# Fitting a helical minibinder to a bacterial DUF507 protein

The binder covers a surface of a bacterial DUF507 domain-containing protein where helices present leucine, isoleucine, valine and alanine, alongside charged residues and neighbouring loops. All structures and binding outcomes here are computed, and none comes from an experiment.

Target sequence: MRLSKHKIEYLSDRILKLIQNHGQIHILANEDLLVRAVDDAVMENMRAEDEIDAEVEGLISQNVDEIRAMDMDMGALRSKMKREIARKRNFTL

Starting binder, 71 residues: MTRAEEKEKEHDMLVMRQLFKVVIREFQLWIDGSPKGAKLWRYSKALKAHLKAVLKDHEKKLRAFQKMINN

The binder meets this surface with two helices. Each mutant is compared with the parent sequence, meaning the best design so far. Target residues are always identified as such, and all other residues and swaps belong to the binder.

## 1. How does p.Tyr43Glu + p.Leu51Val fare?

Result: The mutant ranks worse than the parent sequence. In helix 2, Tyr43 grazes target Asn30 and Leu51 rests against target Ile19. The mutant cannot be placed reliably, so its contacts are unknown. Valine may be too short to reach the isoleucine, but either swap could be responsible.

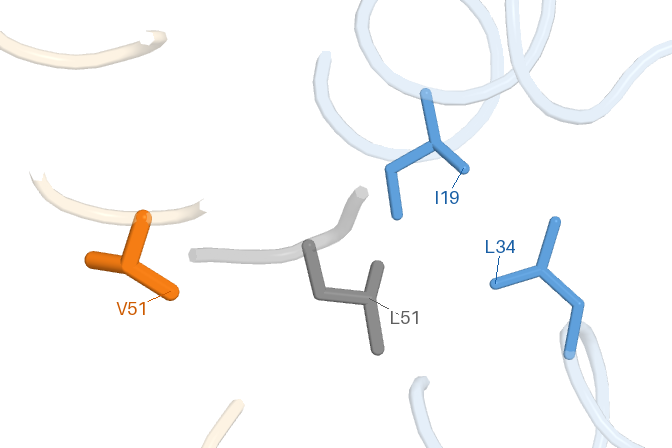
Overlaid on the parent's pose, p.Leu51Val appears with the old side chain gray, the new one orange, and target Ile19 and Leu34 blue. These views use one predicted model apiece and draw its polar contacts as dashes; a bond that most other predictions lack is treated as absent in the text.

## 2. What does p.Tyr43Glu do alone?

Result: The predicted effect is negative. A charged side chain replaces the ring beside target loop residue Asn30, and no dependable pose emerges. This swap is enough to hurt the starting design, leaving the previous valine's effect unresolved.

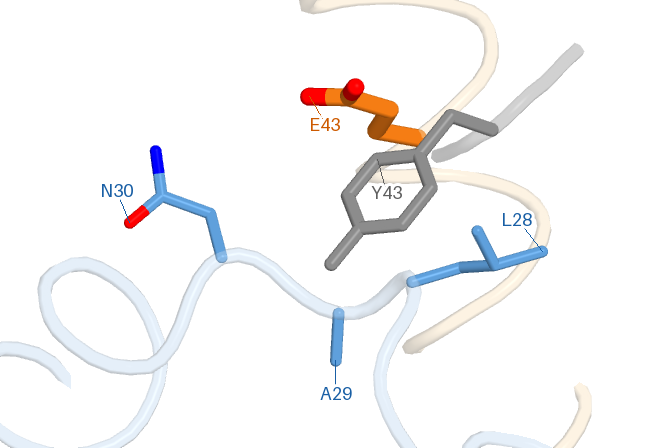
The swap p.Tyr43Glu is overlaid on the parent's pose near target Leu28, Ala29 and Asn30.

## 3. What follows from p.Leu14His + p.Met16Gln?

Result: This mutant underperforms in silico. In helix 1, Met16 lies against target Leu11, Arg14 and Ile15, while Leu14 only brushes target Thr92. The new arrangement is uncertain. Polar glutamine plausibly suits that greasy patch less than methionine does, though histidine may contribute.

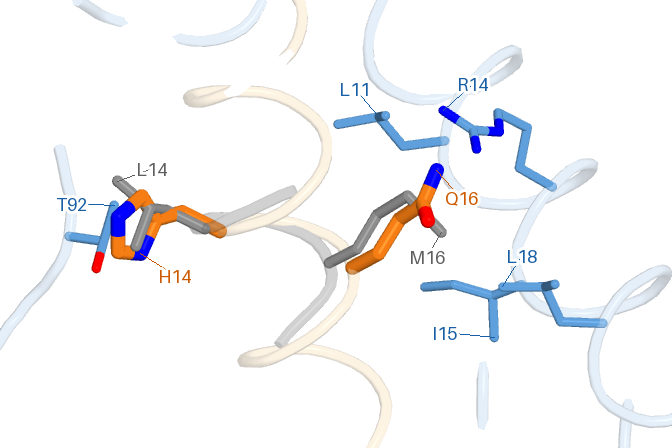
An overlay shows p.Leu14His + p.Met16Gln with target Leu11, Arg14, Ile15 and Thr92.

## 4. How does p.Trp30Arg + p.Ala53Thr compare?

Result: The mutant ranks better and becomes the parent sequence. In helix 1, Trp30 leans on target Leu33, whereas Arg30 forms a salt bridge with target Asp40 and lies along target Arg36 despite their like charges. In helix 2, position 53 trades a faint contact with target Gln24 for one with target His22. The salt bridge is the likelier explanation, but neither swap is tested alone.

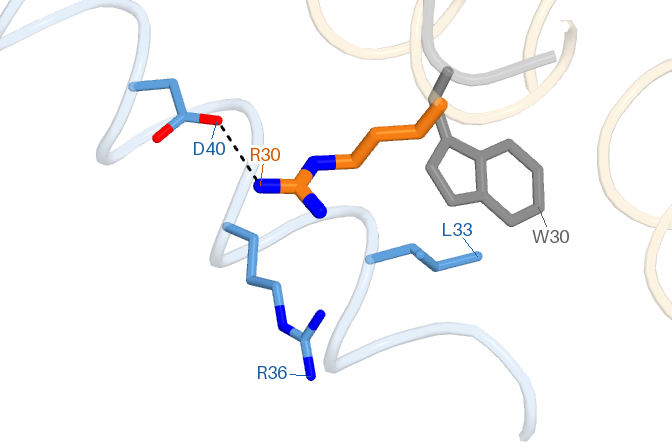
The swap p.Trp30Arg is shown with target Leu33, Arg36 and Asp40.

## 5. What happens with p.Arg25Pro?

Result: The modelled interaction gets much weaker. Arg25 pairs with target Glu44 in a salt bridge, and the mutant has no trustworthy pose. Proline removes the charge and lacks a backbone hydrogen bond donor, so it probably also disturbs helix 1.

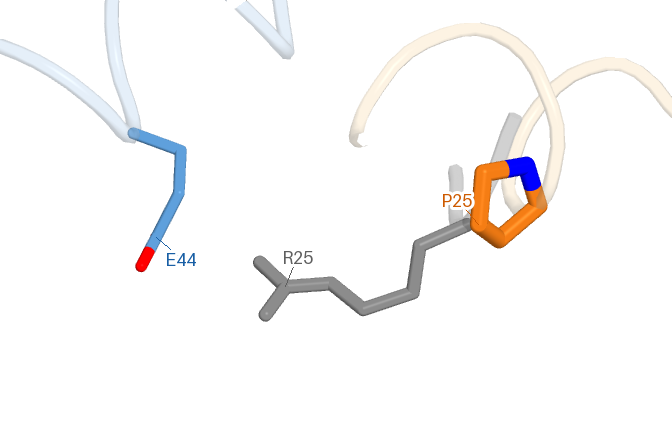
The swap p.Arg25Pro is shown with target Glu44.

## 6. How does p.Glu26Leu + p.Val54Phe rank?

Result: It ranks far worse. Glu26 in helix 1 touches the similarly charged target Asp40, and Val54 in helix 2 nestles among target Leu18, Ile19 and His22. Leucine would remove the repulsion, but phenylalanine may crowd its site. With the mutant's placement unresolved, neither effect can be confirmed.

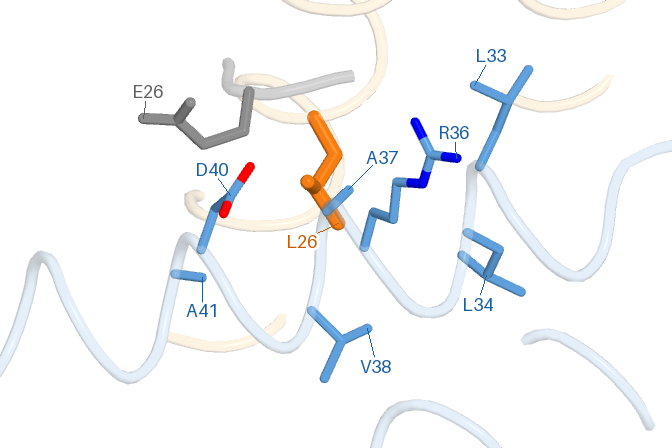
An overlay shows p.Glu26Leu near target Ala37, Asp40 and Ala41.

## 7. What is the effect of p.Gln18Ser + p.Leu47Arg?

Result: The predicted effect is strongly negative. Gln18 in helix 1 hydrogen bonds to target Asn45 and the backbone of target Thr92, and lies against target Phe91 and Thr92. Leu47 in helix 2 skims target Ile27. No reliable complex emerges. Serine may fall short of glutamine's partners, and arginine may bring charge too near nonpolar surface.

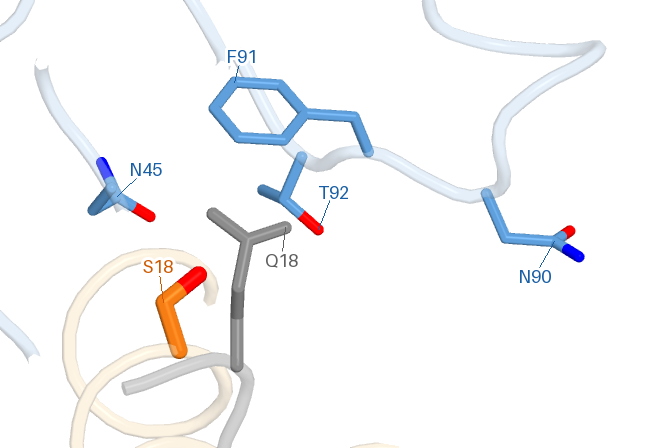
An overlay shows p.Gln18Ser with target Asn45, Phe91 and Thr92.

## 8. What does p.Leu14Lys + p.Tyr43Thr do?

Result: The mutant underperforms by a wide margin in silico. Leu14 only grazes target Thr92, as Tyr43 does target Ile27, Ala29 and Asn30. The mutant's pose is uncertain, and such light contacts do not explain so large a loss.

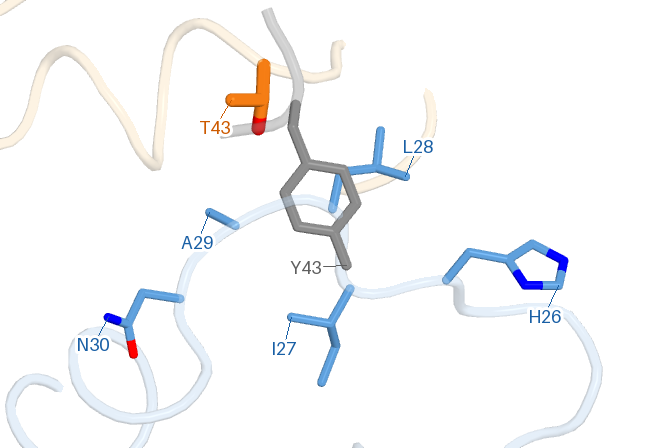
The swap p.Tyr43Thr appears beside target residues His26 through Asn30.

## 9. How does p.Arg30Asp fare?

Result: It ranks far worse than the parent sequence. The arginine that bridges to target Asp40 and lies along target Arg36 becomes a short acid. No pose is dependable, but a lost salt bridge and new repulsion from target Asp40 would fit the outcome.

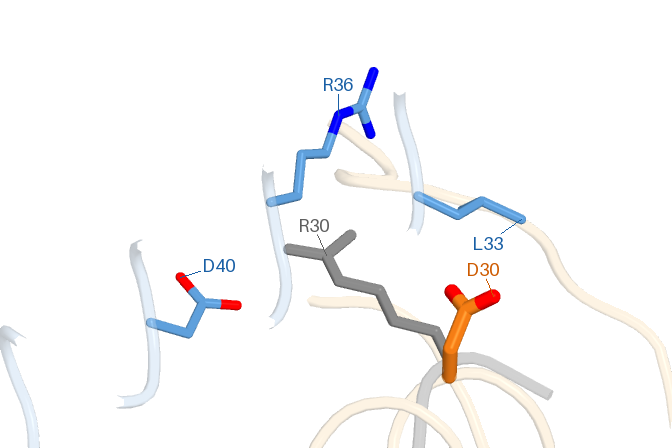
An overlay shows p.Arg30Asp with target Leu33, Arg36 and Asp40.

## 10. What follows from p.Ser44Val?

Result: The modelled interaction gets far weaker. Ser44 in helix 2 has no lasting contact with the target, and the mutant cannot be positioned reliably, so contacts offer no explanation. Branched valine might disturb the binder's own fold.

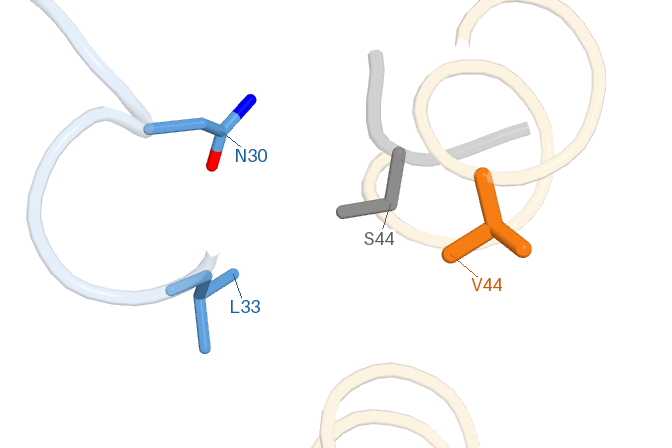
An overlay shows p.Ser44Val with target Asn30 and Leu33.

## 11. How does p.Leu19Tyr + p.Asp57Thr compare?

Result: In silico, this mutant greatly underperforms. Leu19 in helix 1 sits against target Ile15 and Asn45, while Asp57 in helix 2 just reaches target His22. The new contacts are unknown. Tyrosine may be too bulky for leucine's space, although threonine cannot be cleared.

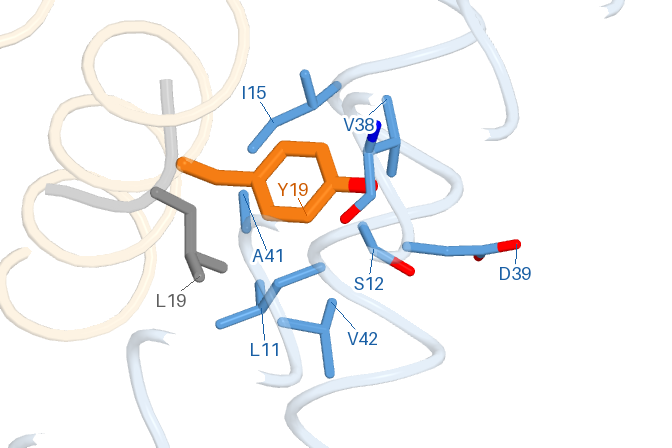
An overlay shows p.Leu19Tyr among target Leu11, Ser12, Ile15, Val38 and Val42.

## 12. What happens with p.Phe20Glu?

Result: The predicted effect is large and negative. Phe20 in helix 1 covers target Ile15 and Ile19, and the mutant finds no convincing pose. Burying a charge is costly, and these isoleucines offer it no partner, which probably explains the loss.

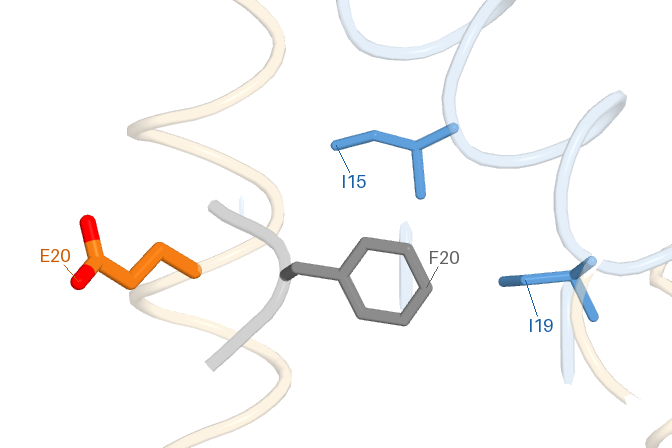
An overlay shows p.Phe20Glu with target Ile15 and Ile19.

## 13. Where does p.Tyr43His + p.Leu47Tyr rank?

Result: The mutant ranks much worse. Both original residues lightly touch a target loop, Tyr43 at target Ile27, Ala29 and Asn30, and Leu47 at target Ile27. A ring at position 47 might crowd this loop, but the uncertain pose and paired swaps leave the cause open.

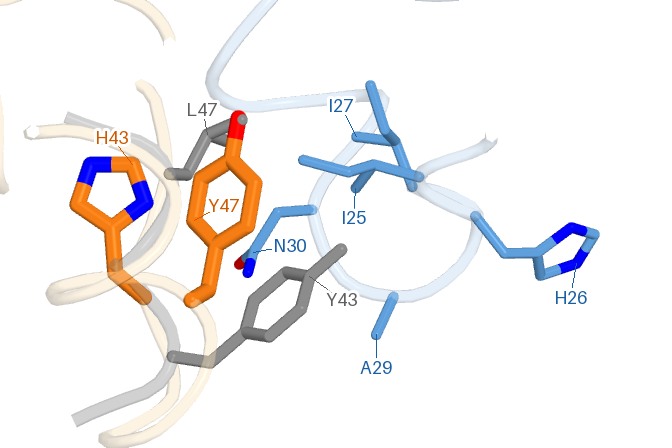
An overlay shows p.Tyr43His + p.Leu47Tyr near target Ile27, Ala29 and Asn30.

## 14. What does p.Phe27Leu do?

Result: The mutant outperforms in silico and becomes the parent sequence. In helix 1, Phe27 contacts target Leu33 and Ala37, while Leu27 keeps only the alanine. Elsewhere, Leu47 gains contact with target Leu34, and His50 with target Ile27. The smaller hydrophobic side chain may let helix 2 settle closer.

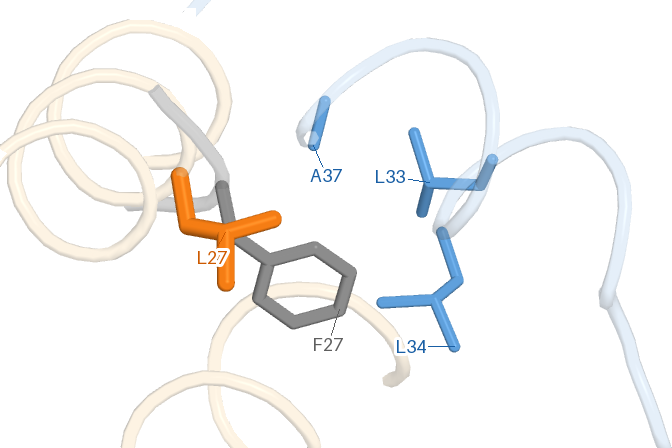
The swap p.Phe27Leu is shown with target Leu33, Leu34 and Ala37.

## 15. How does p.Leu19Phe + p.Phe20Tyr fare?

Result: The modelled interaction gets much weaker. Leu19 meets target Ile15 and Asn45, and Phe20 covers target Ile15, Leu18 and Ile19. The mutant has no settled placement. Extra bulk at position 19, a hydroxyl against nonpolar surface at position 20, or both may spoil the fit.

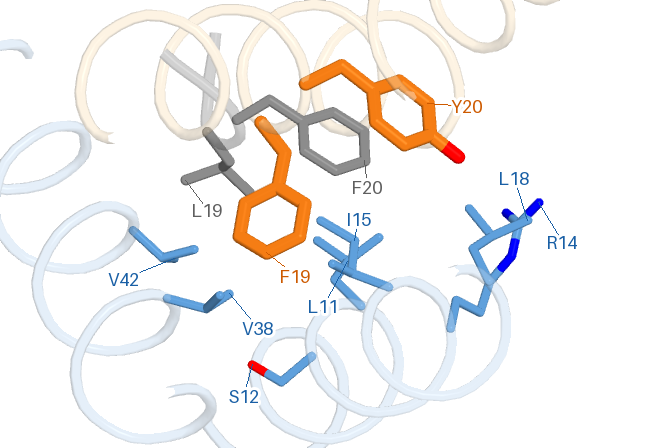
The swaps p.Leu19Phe + p.Phe20Tyr appear with target Leu11, Ile15, Leu18 and Val38.

## 16. What is the effect of p.Val22Gly?

Result: The predicted effect is strongly positive, and this mutant becomes the parent sequence. Val22 in helix 1 presses on target Ala41 and Glu44, whereas glycine scarcely reaches the alanine. Glu26 gains contact with target Ala37 and Ala41. Meanwhile, Leu19 loses target Ile15, Arg30 loses target Leu33, and Val54 loses target Leu18.

Glycine usually destabilizes helices, but removing the side chain may let the binder and target helices approach more closely, outweighing those costs.

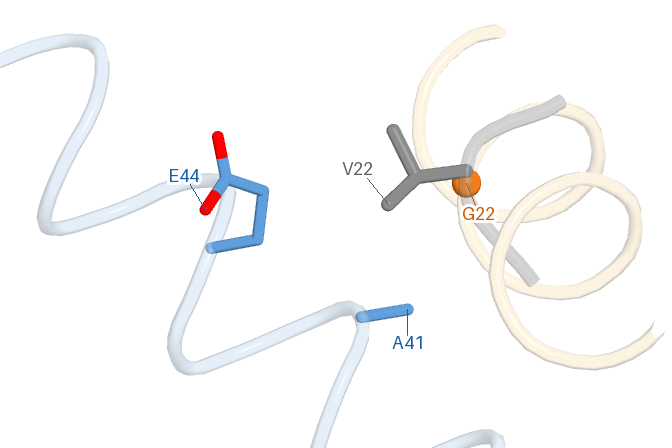
The swap p.Val22Gly is shown with target Ala41 and Glu44.

## 17. How does p.Leu51Phe compare?

Result: It ranks far worse. Both side chains touch target Ile19, but Phe20 loses that residue, Leu19 loses target Leu11, and His11 shifts from target Arg2 to target Leu3. Asp12 gains packing with target Lys7, and His50 a hydrogen bond to target His22. The larger ring may pry neighbouring hydrophobic contacts apart.

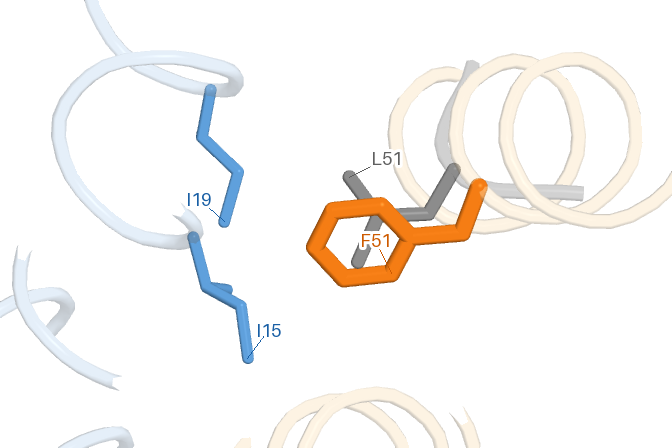
With the parent laid onto the new pose, p.Leu51Phe appears beside target Ile15 and Ile19.

## 18. What follows from p.Tyr43Glu + p.Leu51Ile?

Result: The modelled interaction gets stronger, making this the parent sequence. Glu43 keeps tyrosine's contact with target Asn30 and adds a hydrogen bond to it. Ile51, like leucine, rests on target Ile19, and Val54 regains target Leu18.

Alone, p.Tyr43Glu hurts the starting design. The intervening swaps may have repositioned it, or isoleucine may supply the gain, so neither gets sole credit.

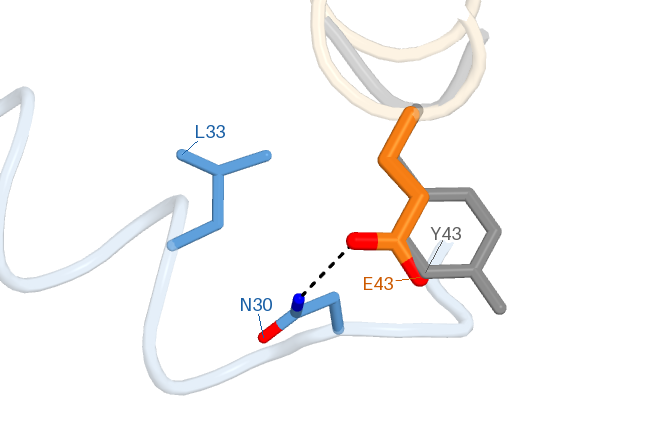
The swap p.Tyr43Glu is shown with target Asn30 and Leu33.

## 19. What happens with p.Glu26Gln?

Result: The predicted effect is about neutral, so the parent sequence stays. Glutamine keeps the contacts with target Ala37, Asp40 and Ala41 while removing the like-charge pairing, and Arg25 gains a salt bridge to target Glu44. Repulsion at position 26 apparently costs little.

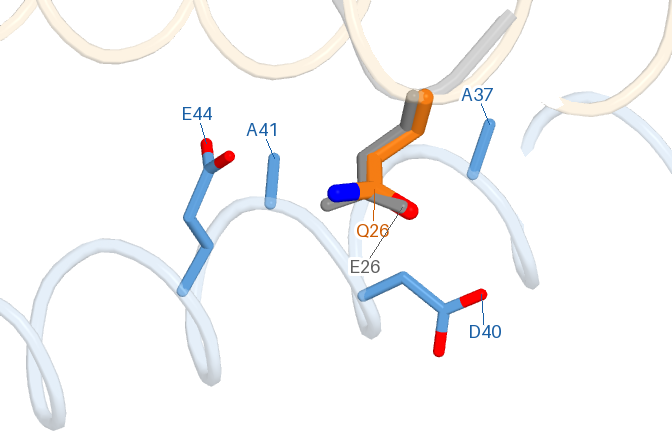
The swap p.Glu26Gln is shown with target Ala37, Asp40, Ala41 and Glu44.

## What does this target want from a binder?

The best design is mutant 18, which ranks far better than the start and has a confidently predicted interface. It carries p.Val22Gly + p.Phe27Leu + p.Trp30Arg + p.Tyr43Glu + p.Leu51Ile + p.Ala53Thr.

Final sequence: MTRAEEKEKEHDMLVMRQLFKGVIRELQLRIDGSPKGAKLWRESKALKAHIKTVLKDHEKKLRAFQKMINN

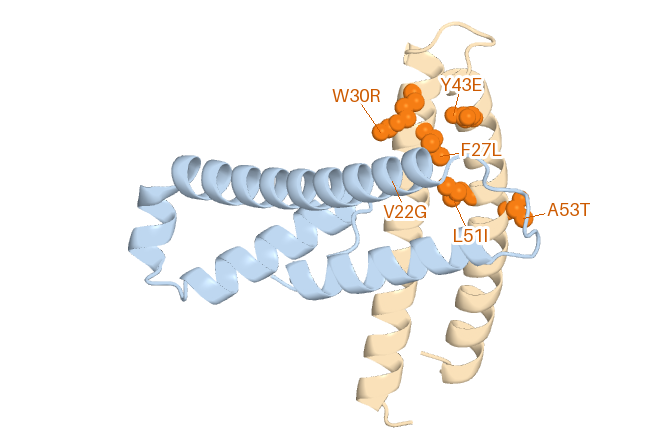
The final complex shows the target pale blue, the binder pale orange, and side chains differing from the start as orange spheres.

The predictions favor a hydrophobic centre, with Met16, Leu19, Phe20, Ile51 and Val54 covering target Leu11, Ile15, Leu18 and Ile19. Along the target helix bearing Ala37 and Ala41, they favor modest size, with glycine at position 22 and leucine at 27 flanking Val23.

Around this centre, the preferred model has matched polar partners. Glu8 and Asp12 pair with target Lys7, Gln18 with target Asn45 and Thr92, and Arg30 with target Asp40, while His50 hydrogen bonds to the backbone of target Ile19. Position 26 accepts glutamate or glutamine, and Glu43 appears in a favored design only alongside other swaps.

The predictions argue against acids at positions 20 and 30, proline at 25, valine at 44 and phenylalanine at 51. Less certainly, because the evidence comes from paired swaps, they also discourage aromatic rings at 19, 47 and 54, a polar residue at 16, and a shortened side chain at 18.